Biochemist: The target is the UPAR/Ly6 domain of CD59 glycoprotein from Pongo abelii: LQCYSCPNPTADCKTAVNCSSGFDACLITKAGLRVYNQCWKFEHCTFNEVTTRLKESELTYHCCKKDLCNINEQLENGGTSLS

The starting antibody Fv, numbered sequentially along its heavy (H:) and light (L:) chains, is: VH: QVQLVQSGAEVKKPGASVKVSCKASGYTYTNGFMHWVRQAPGQGLEWMGRILIEAGTKKYAPRLQDRVTMTRDTSTSTVYMELSSLRSEDTAVYYCARGRNILDEFAYWGQGTTVTVSS VL: DVVMTQSPLSLPVTLGQPASISCKSSQSADDPDERFLINWFQQRPGQSPRRLIYEITKRSSGVPDRFSGSGSGTDFTLKISRVEAEDVGVYYCMQESDTTLTFGQGTRLEIK

Predicted starting complex, target first:
């Protein structure tokens, strides 16, 4: 699985990586003005896991399972999480 | 398709409270913000605050924070905005707004709820 | 609190001509303790607002390329390169910080 992944939050992450073994999802998160893009585990696509890992208290997030899907334009049926 | 349907018009006296509902349909998720924006007659837009639907955390505009309360009921996909200690300057159309994606937080808007505060 | 001041408040424009709307903030957007970004909204007569520009310069999906945003510090501008009849409405800048959003007063664009 390929995801966008940047070491620091940026509004325009364009760096693609092949995710390590065990990562089956891509994550995009917005906390205020900070936008995070990374490989993720779909089982951890919850508010508590994302806020804890990113050390952010107020955010929105979206998980997806297709290559390079963690971009702002990839929401289906108005949802921010996919199973 | 996504729709935001708000409760009907309200007429209130000064000092009362009003509670406006916003029901989402066509959504399959509970994550994201619901924003509230009001517009007084002939005036501009005023952001009132937002509630994160999944966690229930809120942020209010500083000018309103002592009078506004936002809550949600995820089982009915409904968000509520309550404004207390109403004044005549609170007469406005109240809108709920919600995102299509993370950056497009104002993609879907309710039809508006007219609240009139008069003696 | 950051105050957003728009000018002009009323903007009559000839069809096909350019238009420019200014938004000035009471504090610099680049202050490391109080960073913010500028959004621009359009409200057509009788309609809900829609966002045109986010992050100062980026067009939202489906927004024509005749709309452009620019600026830094305290001075921000929305430009329409060639005004069309459908552009009639009120335009708002909005400051977006980590925790709050603040609209300007609006600029009414009309075809003269």
């Amino acid at each position: 699985l390929q995801c966008y992944s940047c070491p620091n939050p940026t509004a325009d992450c364009k760096t693609a990586v092949n995710c390590s073994s065990g990562f089956d999802a891509c994550l995009i998160t917005k906390a205020g003005l900070r936008v995070y893009n990374q490989c993720w585990k779909f089982e951890h696509c919850t508010f508590n896991e994302v806020t804890t890992r990113l050390k952010e208290s107020e955010l929105t997030y979206h998980c997806c399972k297709k290559d390079l899907c963690n971009i702002n334009e990839q929401l289906e049926n108005g949802g921010t999480s996919l199973s | 398709q996504v729709q935001l349907v708000q409760s009907g018009a309200e007429v209130k006296k000064p000092g009362a409270s009003v509670k406006v509902s916003c029901k989402a349909s066509g959504y399959t998720y509970t994550n994201g913000f619901m924003h509230w924006v009001r517009q007084a007659p002939g005036q501009g837009l005023e952001w009132m605050g937002r509630i994160l639907i999944e966690a229930g955390t809120k942020k209010y505009a500083p000018r309103l924070q002592d009078r506004v309360t936002m809550t949600r009921d995820t089982s009915t996909s409904t968000v509520y905005m309550e404004l207390s200690s109403l004044r005549s300057e609170d007469t406005a159309v109240y809108y709920c707004a919600r995102g299509r994606n993370i950056l497009d937080e104002f993609a879907y808007w309710g039809q508006g709820t007219t609240v009139t505060v008069s003696s | 609190d950051v105050v957003m001041t728009q000018s002009p408040l009323s903007l009559p424009v000839t069809l096909g001509q350019p238009a420019s709307i200014s938004c000035k903030s009471s504090q610099s957007a680049d202050d490391p303790d109080e960073r913010f970004l500028i959004n621009w909204f359009q409200q057509r007569p009788g309609q809900s607002p829609r966002r045109l520009i986010y992050e100062i310069t980026k067009r939202s999906s489906g927004v024509p390329d005749r709309f452009s945003g620019s600026g830094s510090g305290t001075d921000f501008t929305l430009k329409i390169s060639r005004v069309e009849a459908e552009d009639v409405g009120v335009y708002y800048c909005m400051q977006e910080s980590d925790t709050t959003l603040t609209f300007g007063q609006g600029t009414r664009l009309e075809i003269k």

Structural biologist: All the structures and effects here are computational predictions, judged at the binding interface rather than measured.

Biochemist: What does H:Lys58 to Tyr, in CDR-H2, do?

Structural biologist: It is predicted to be neutral, so the start remains the parent. Either side chain only grazes target Glu58, which suggests that the lysine's charge contributes little.

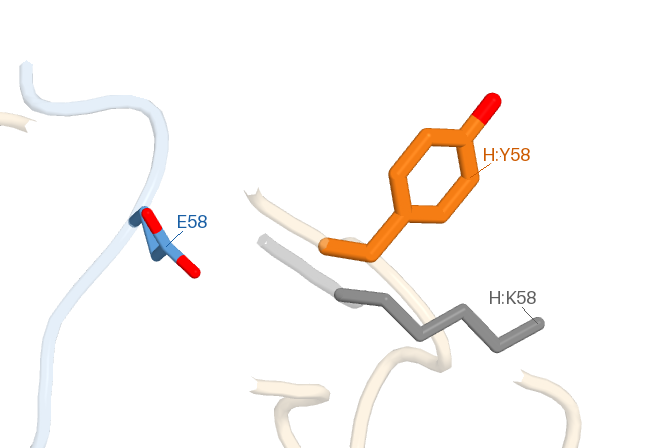
H:Lys58 to Tyr beside target Glu58, with the old side chain gray, the new one orange and target residues blue. Only one of the repeated predictions is pictured each time, with dashes for its possible hydrogen bonds; the text counts only contacts that most of the models share.

Biochemist: And H:Arg100 to Leu, in CDR-H3?

Structural biologist: That is expected to hurt, and arginine stays. It only brushes target Leu75, and the leucine candidate cannot be placed reliably on the target, so contacts don't explain the loss.

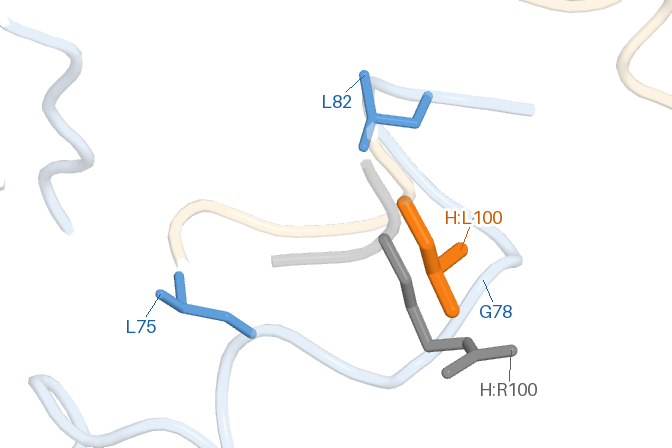
H:Arg100 to Leu, with target Leu75, Gly78 and Leu82.

Biochemist: What about H:Phe33 to Thr in CDR-H1, together with L:Leu37 to Thr in CDR-L1?

Structural biologist: The pair comes out slightly ahead in the prediction and becomes the parent. The phenylalanine lies against target Glu58 and Thr60, and the leucine against target Leu33, whereas the smaller threonines hardly reach the surface. Elsewhere, H:Arg100 gains a backbone hydrogen bond with target Gly79, and H:Asn101 bonds to target Asn72. Less bulk may let the loops settle differently, but neither mutation can be credited alone.

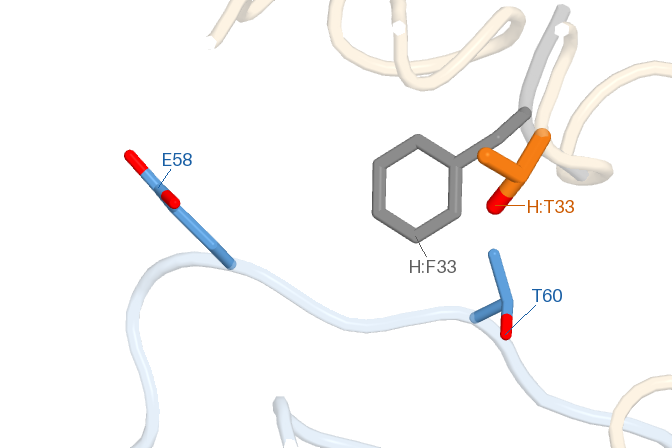
H:Phe33 to Thr, with target Glu58 and Thr60.

Biochemist: How does H:Gly32 to Leu, in CDR-H1, fare?

Structural biologist: This candidate is a better predicted binder and is carried forward. Glycine skims target Thr60 and Thr80, and leucine skims only Thr60. Neighboring H:Asn31 now rests against that residue, while H:Asn101 loses its bond to target Asn72. Replacing flexible glycine may steady the loop, since direct contact explains little.

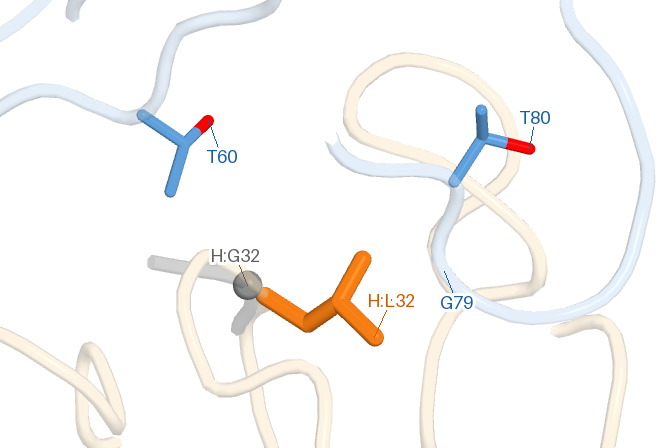
H:Gly32 to Leu, with target Thr60, Gly79 and Thr80.

Biochemist: What happens with H:Asn101 to Val, in CDR-H3?

Structural biologist: It is predicted to be deleterious and is dropped. Both residues sit against target Leu75, but with valine, H:Leu103 loses its own contact there and L:Tyr54 loses a hydrogen bond to target Asn72. Branching close to the backbone may distort the loop.

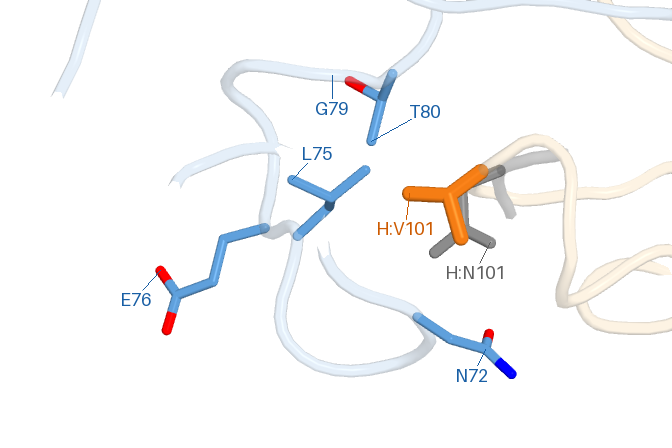
H:Asn101 to Val, with target Asn72, Leu75 and Glu76.

Biochemist: And H:Glu105 to Tyr, in the same loop?

Structural biologist: It comes out slightly behind in the prediction, so glutamate stays. A salt bridge to target Lys30 gives way to a glancing contact, as tyrosine has no negative charge to offer. New contacts elsewhere, including a hydrogen bond from H:Tyr29 to target Thr80, may soften the loss.

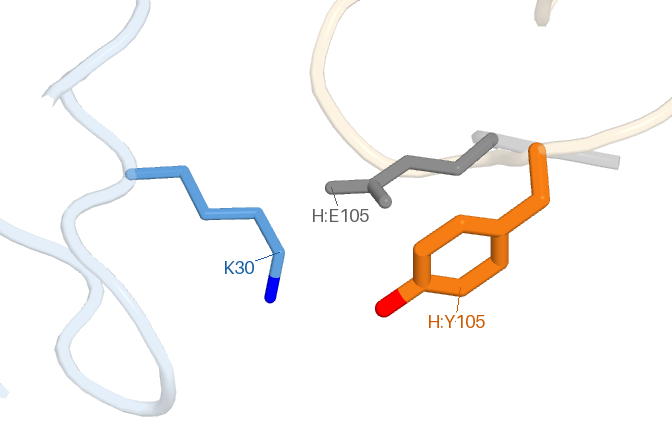
H:Glu105 to Tyr, with target Lys30.

Biochemist: What of H:Tyr27 to Thr, in CDR-H1?

Structural biologist: It is expected to make little difference, and the parent stands. The ring leans on target Gly78, while threonine makes no lasting contact. H:Leu32 takes up that glycine instead, which may compensate.

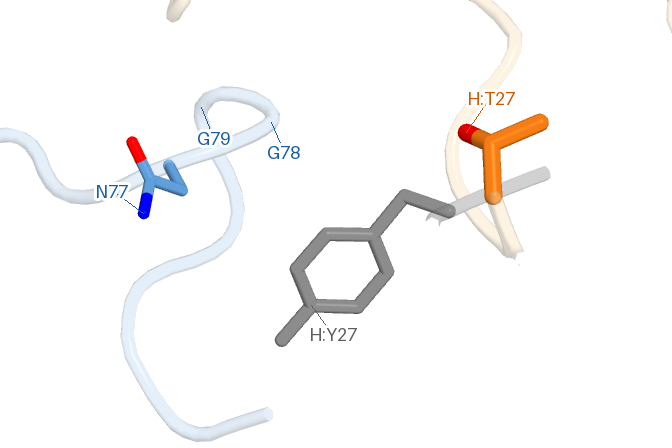
H:Tyr27 to Thr, with target Asn77, Gly78 and Gly79.

Biochemist: How about H:Thr57 to Ile, in CDR-H2?

Structural biologist: That is expected to help, and the candidate becomes the parent. Threonine scarcely reaches target Glu58, whereas isoleucine presses against both it and target Phe47. The larger, nonpolar side chain probably suits the aromatic ring and the carbon stem of the glutamate.

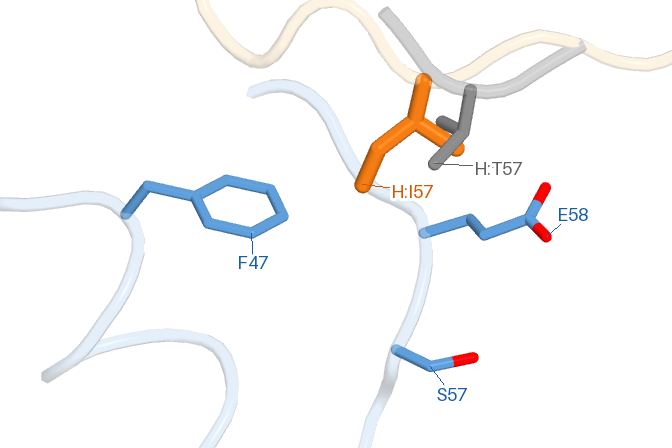
H:Thr57 to Ile, with target Phe47, Ser57 and Glu58.

Biochemist: Back in CDR-H3, what does H:Glu105 to Pro do?

Structural biologist: It gives a poorer predicted binder and is set aside. Proline has no stable contact with the target, and target Lys30 loses its salt bridges to both this position and L:Glu96. The hydrogen bond from H:Tyr108 to target Asn77 also goes. Proline may reshape the loop as well as removing the charge, which would fit its costing more than tyrosine.

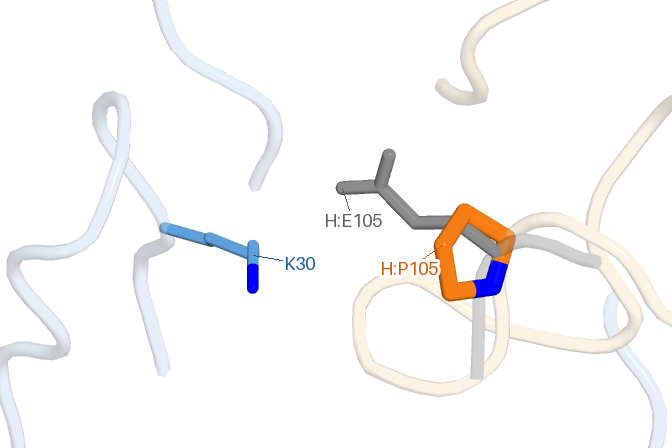
H:Glu105 to Pro, with target Lys30.

Biochemist: And H:Leu103 to Trp with H:Tyr108 to Leu, both in CDR-H3?

Structural biologist: This candidate comes out far behind in the prediction and is not kept. In the parent, H:Leu103 nestles among target Ile28, Lys30, Val35, Asn72 and Leu75, while H:Tyr108 hydrogen-bonds to target Asn77. With both mutations, the antibody has no trustworthy placement. Tryptophan may be too large for that pocket, and leucine lacks tyrosine's hydroxyl, but their effects can't be separated.

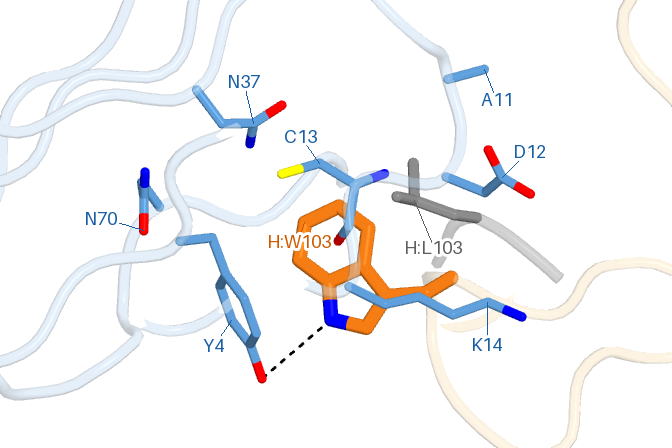
H:Leu103 to Trp, with the old binder laid onto the new pose, near target Tyr4, Asp12, Lys14, Asn37 and Asn70.

Biochemist: What about H:Asn31 to Gln, in CDR-H1?

Structural biologist: The prediction is neutral, so asparagine stays. It lies against target Tyr61 and hydrogen-bonds to its backbone. Glutamine keeps the packing and also bonds to that tyrosine, so the longer amide seems an adequate substitute.

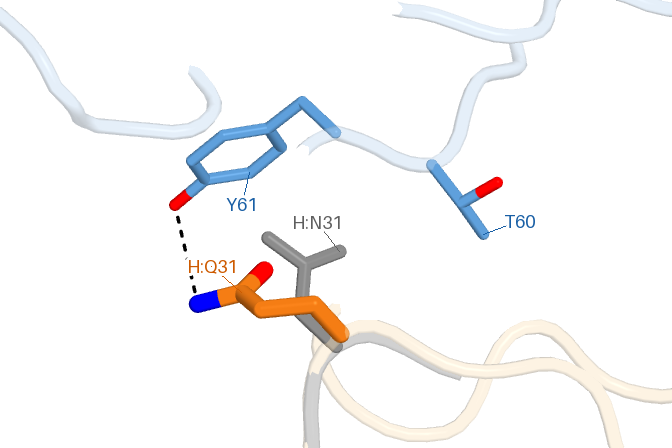
H:Asn31 to Gln, with target Thr60 and Tyr61.

Biochemist: How does H:Leu52 to His, in CDR-H2, compare?

Structural biologist: It is expected to hurt, and leucine is retained. Leucine fits against target Glu58 and Leu59. Histidine instead meets target Phe47 and hydrogen-bonds to the backbone of target Leu59, while H:Lys59 loses its salt bridge to target Glu58 and L:Tyr54 its bond to target Asn72. The polar ring's new contacts apparently don't repay those losses.

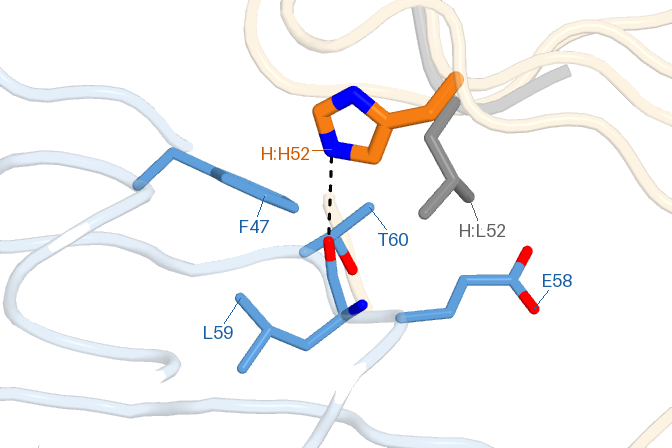
H:Leu52 to His, with target Phe47, Glu58, Leu59 and Thr60.

Biochemist: And H:Tyr29 to Phe, in CDR-H1?

Structural biologist: It is predicted to be slightly beneficial, making this the new parent. Tyrosine hydrogen-bonds to target His62 and the backbone of target Tyr61, and touches target Gly78. Phenylalanine, lacking the hydroxyl, holds no consistent contact, although H:Thr28 now meets target Leu82. These contacts don't readily explain the gain.

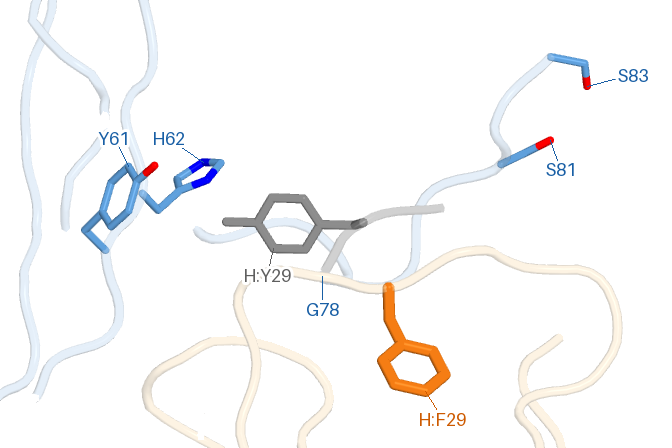
H:Tyr29 to Phe, with target Tyr61, His62 and Gly78.

Biochemist: What does H:Asn31 to Gln do on this parent?

Structural biologist: It again comes out about level in the prediction and is not adopted. This time glutamine gives up asparagine's bond and packing with target Tyr61, only grazing that area. H:Glu54 gains both kinds of contact with the tyrosine, perhaps making up the difference.

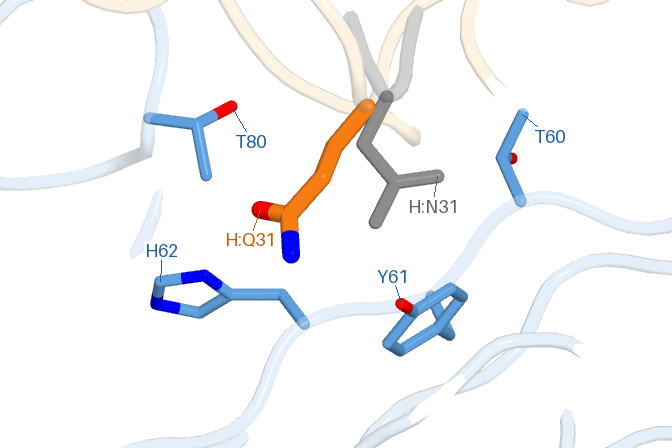
H:Asn31 to Gln, with target Thr60, Tyr61, His62 and Thr80.

Biochemist: And H:Asn31 to Val?

Structural biologist: That candidate is a far poorer predicted binder, so the parent stands. Valine loses the hold on target Tyr61 and merely brushes target Thr60 and Gly78. Since glutamine can lose the same bond without penalty, that alone is not the explanation. The position may need a polar side chain, or tolerate branching near the backbone poorly.

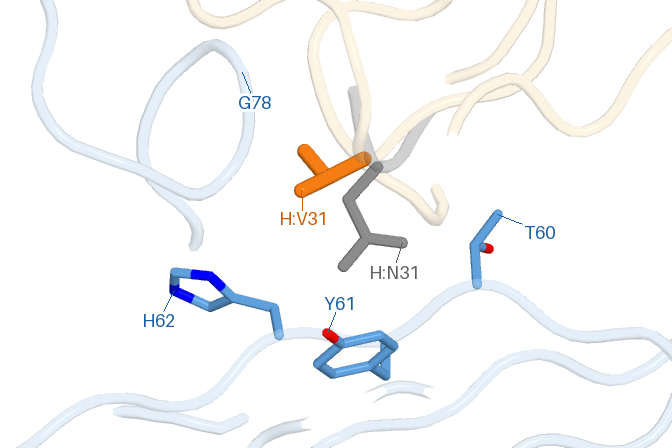
H:Asn31 to Val, with target Thr60, Tyr61, His62 and Gly78.

Biochemist: Which candidate is best overall?

Structural biologist: The one combining H:Tyr29 to Phe, H:Gly32 to Leu, H:Phe33 to Thr, H:Thr57 to Ile and L:Leu37 to Thr. It is a far better predicted binder than the start, with moderate confidence in the modelled interface. Its sequence is: VH: QVQLVQSGAEVKKPGASVKVSCKASGYTFTNLTMHWVRQAPGQGLEWMGRILIEAGIKKYAPRLQDRVTMTRDTSTSTVYMELSSLRSEDTAVYYCARGRNILDEFAYWGQGTTVTVSS VL: DVVMTQSPLSLPVTLGQPASISCKSSQSADDPDERFTINWFQQRPGQSPRRLIYEITKRSSGVPDRFSGSGSGTDFTLKISRVEAEDVGVYYCMQESDTTLTFGQGTRLEIK

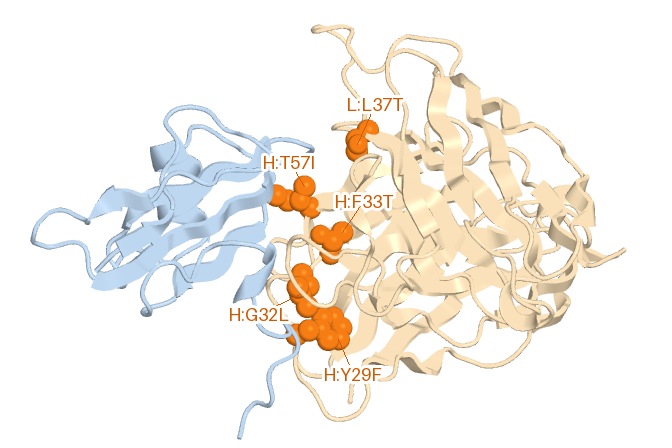
The whole final complex, with the target pale blue, the binder pale orange and side chains that differ from the start as orange spheres.

Biochemist: What does this target want from a binder?

Structural biologist: The predictions favor aliphatic packing flanked by complementary charges. H:Ile102 and H:Leu103 cover the target strands around Ile28, while H:Leu52 and H:Ile57 cover the patch formed by target Phe47, Glu58 and Leu59. Acidic H:Glu105 and L:Glu96 pair with target Lys30, and L:Asp98 with target Arg34. Basic H:Arg50 and H:Lys59 pair with target Glu58, and L:Lys58 with target Asp12. Several of these positions are never varied, so their roles rest on modelled contacts alone.

In CDR-H1, the predictions favor an amide at H:31 near target Tyr61 and leucine over glycine at H:32. They lean slightly toward phenylalanine at H:29, and toward threonines at H:33 and L:37 as a pair. They disfavor valine at H:31 or H:101, histidine at H:52, leucine at H:100, losing the acid at H:105, and combining tryptophan at H:103 with leucine at H:108.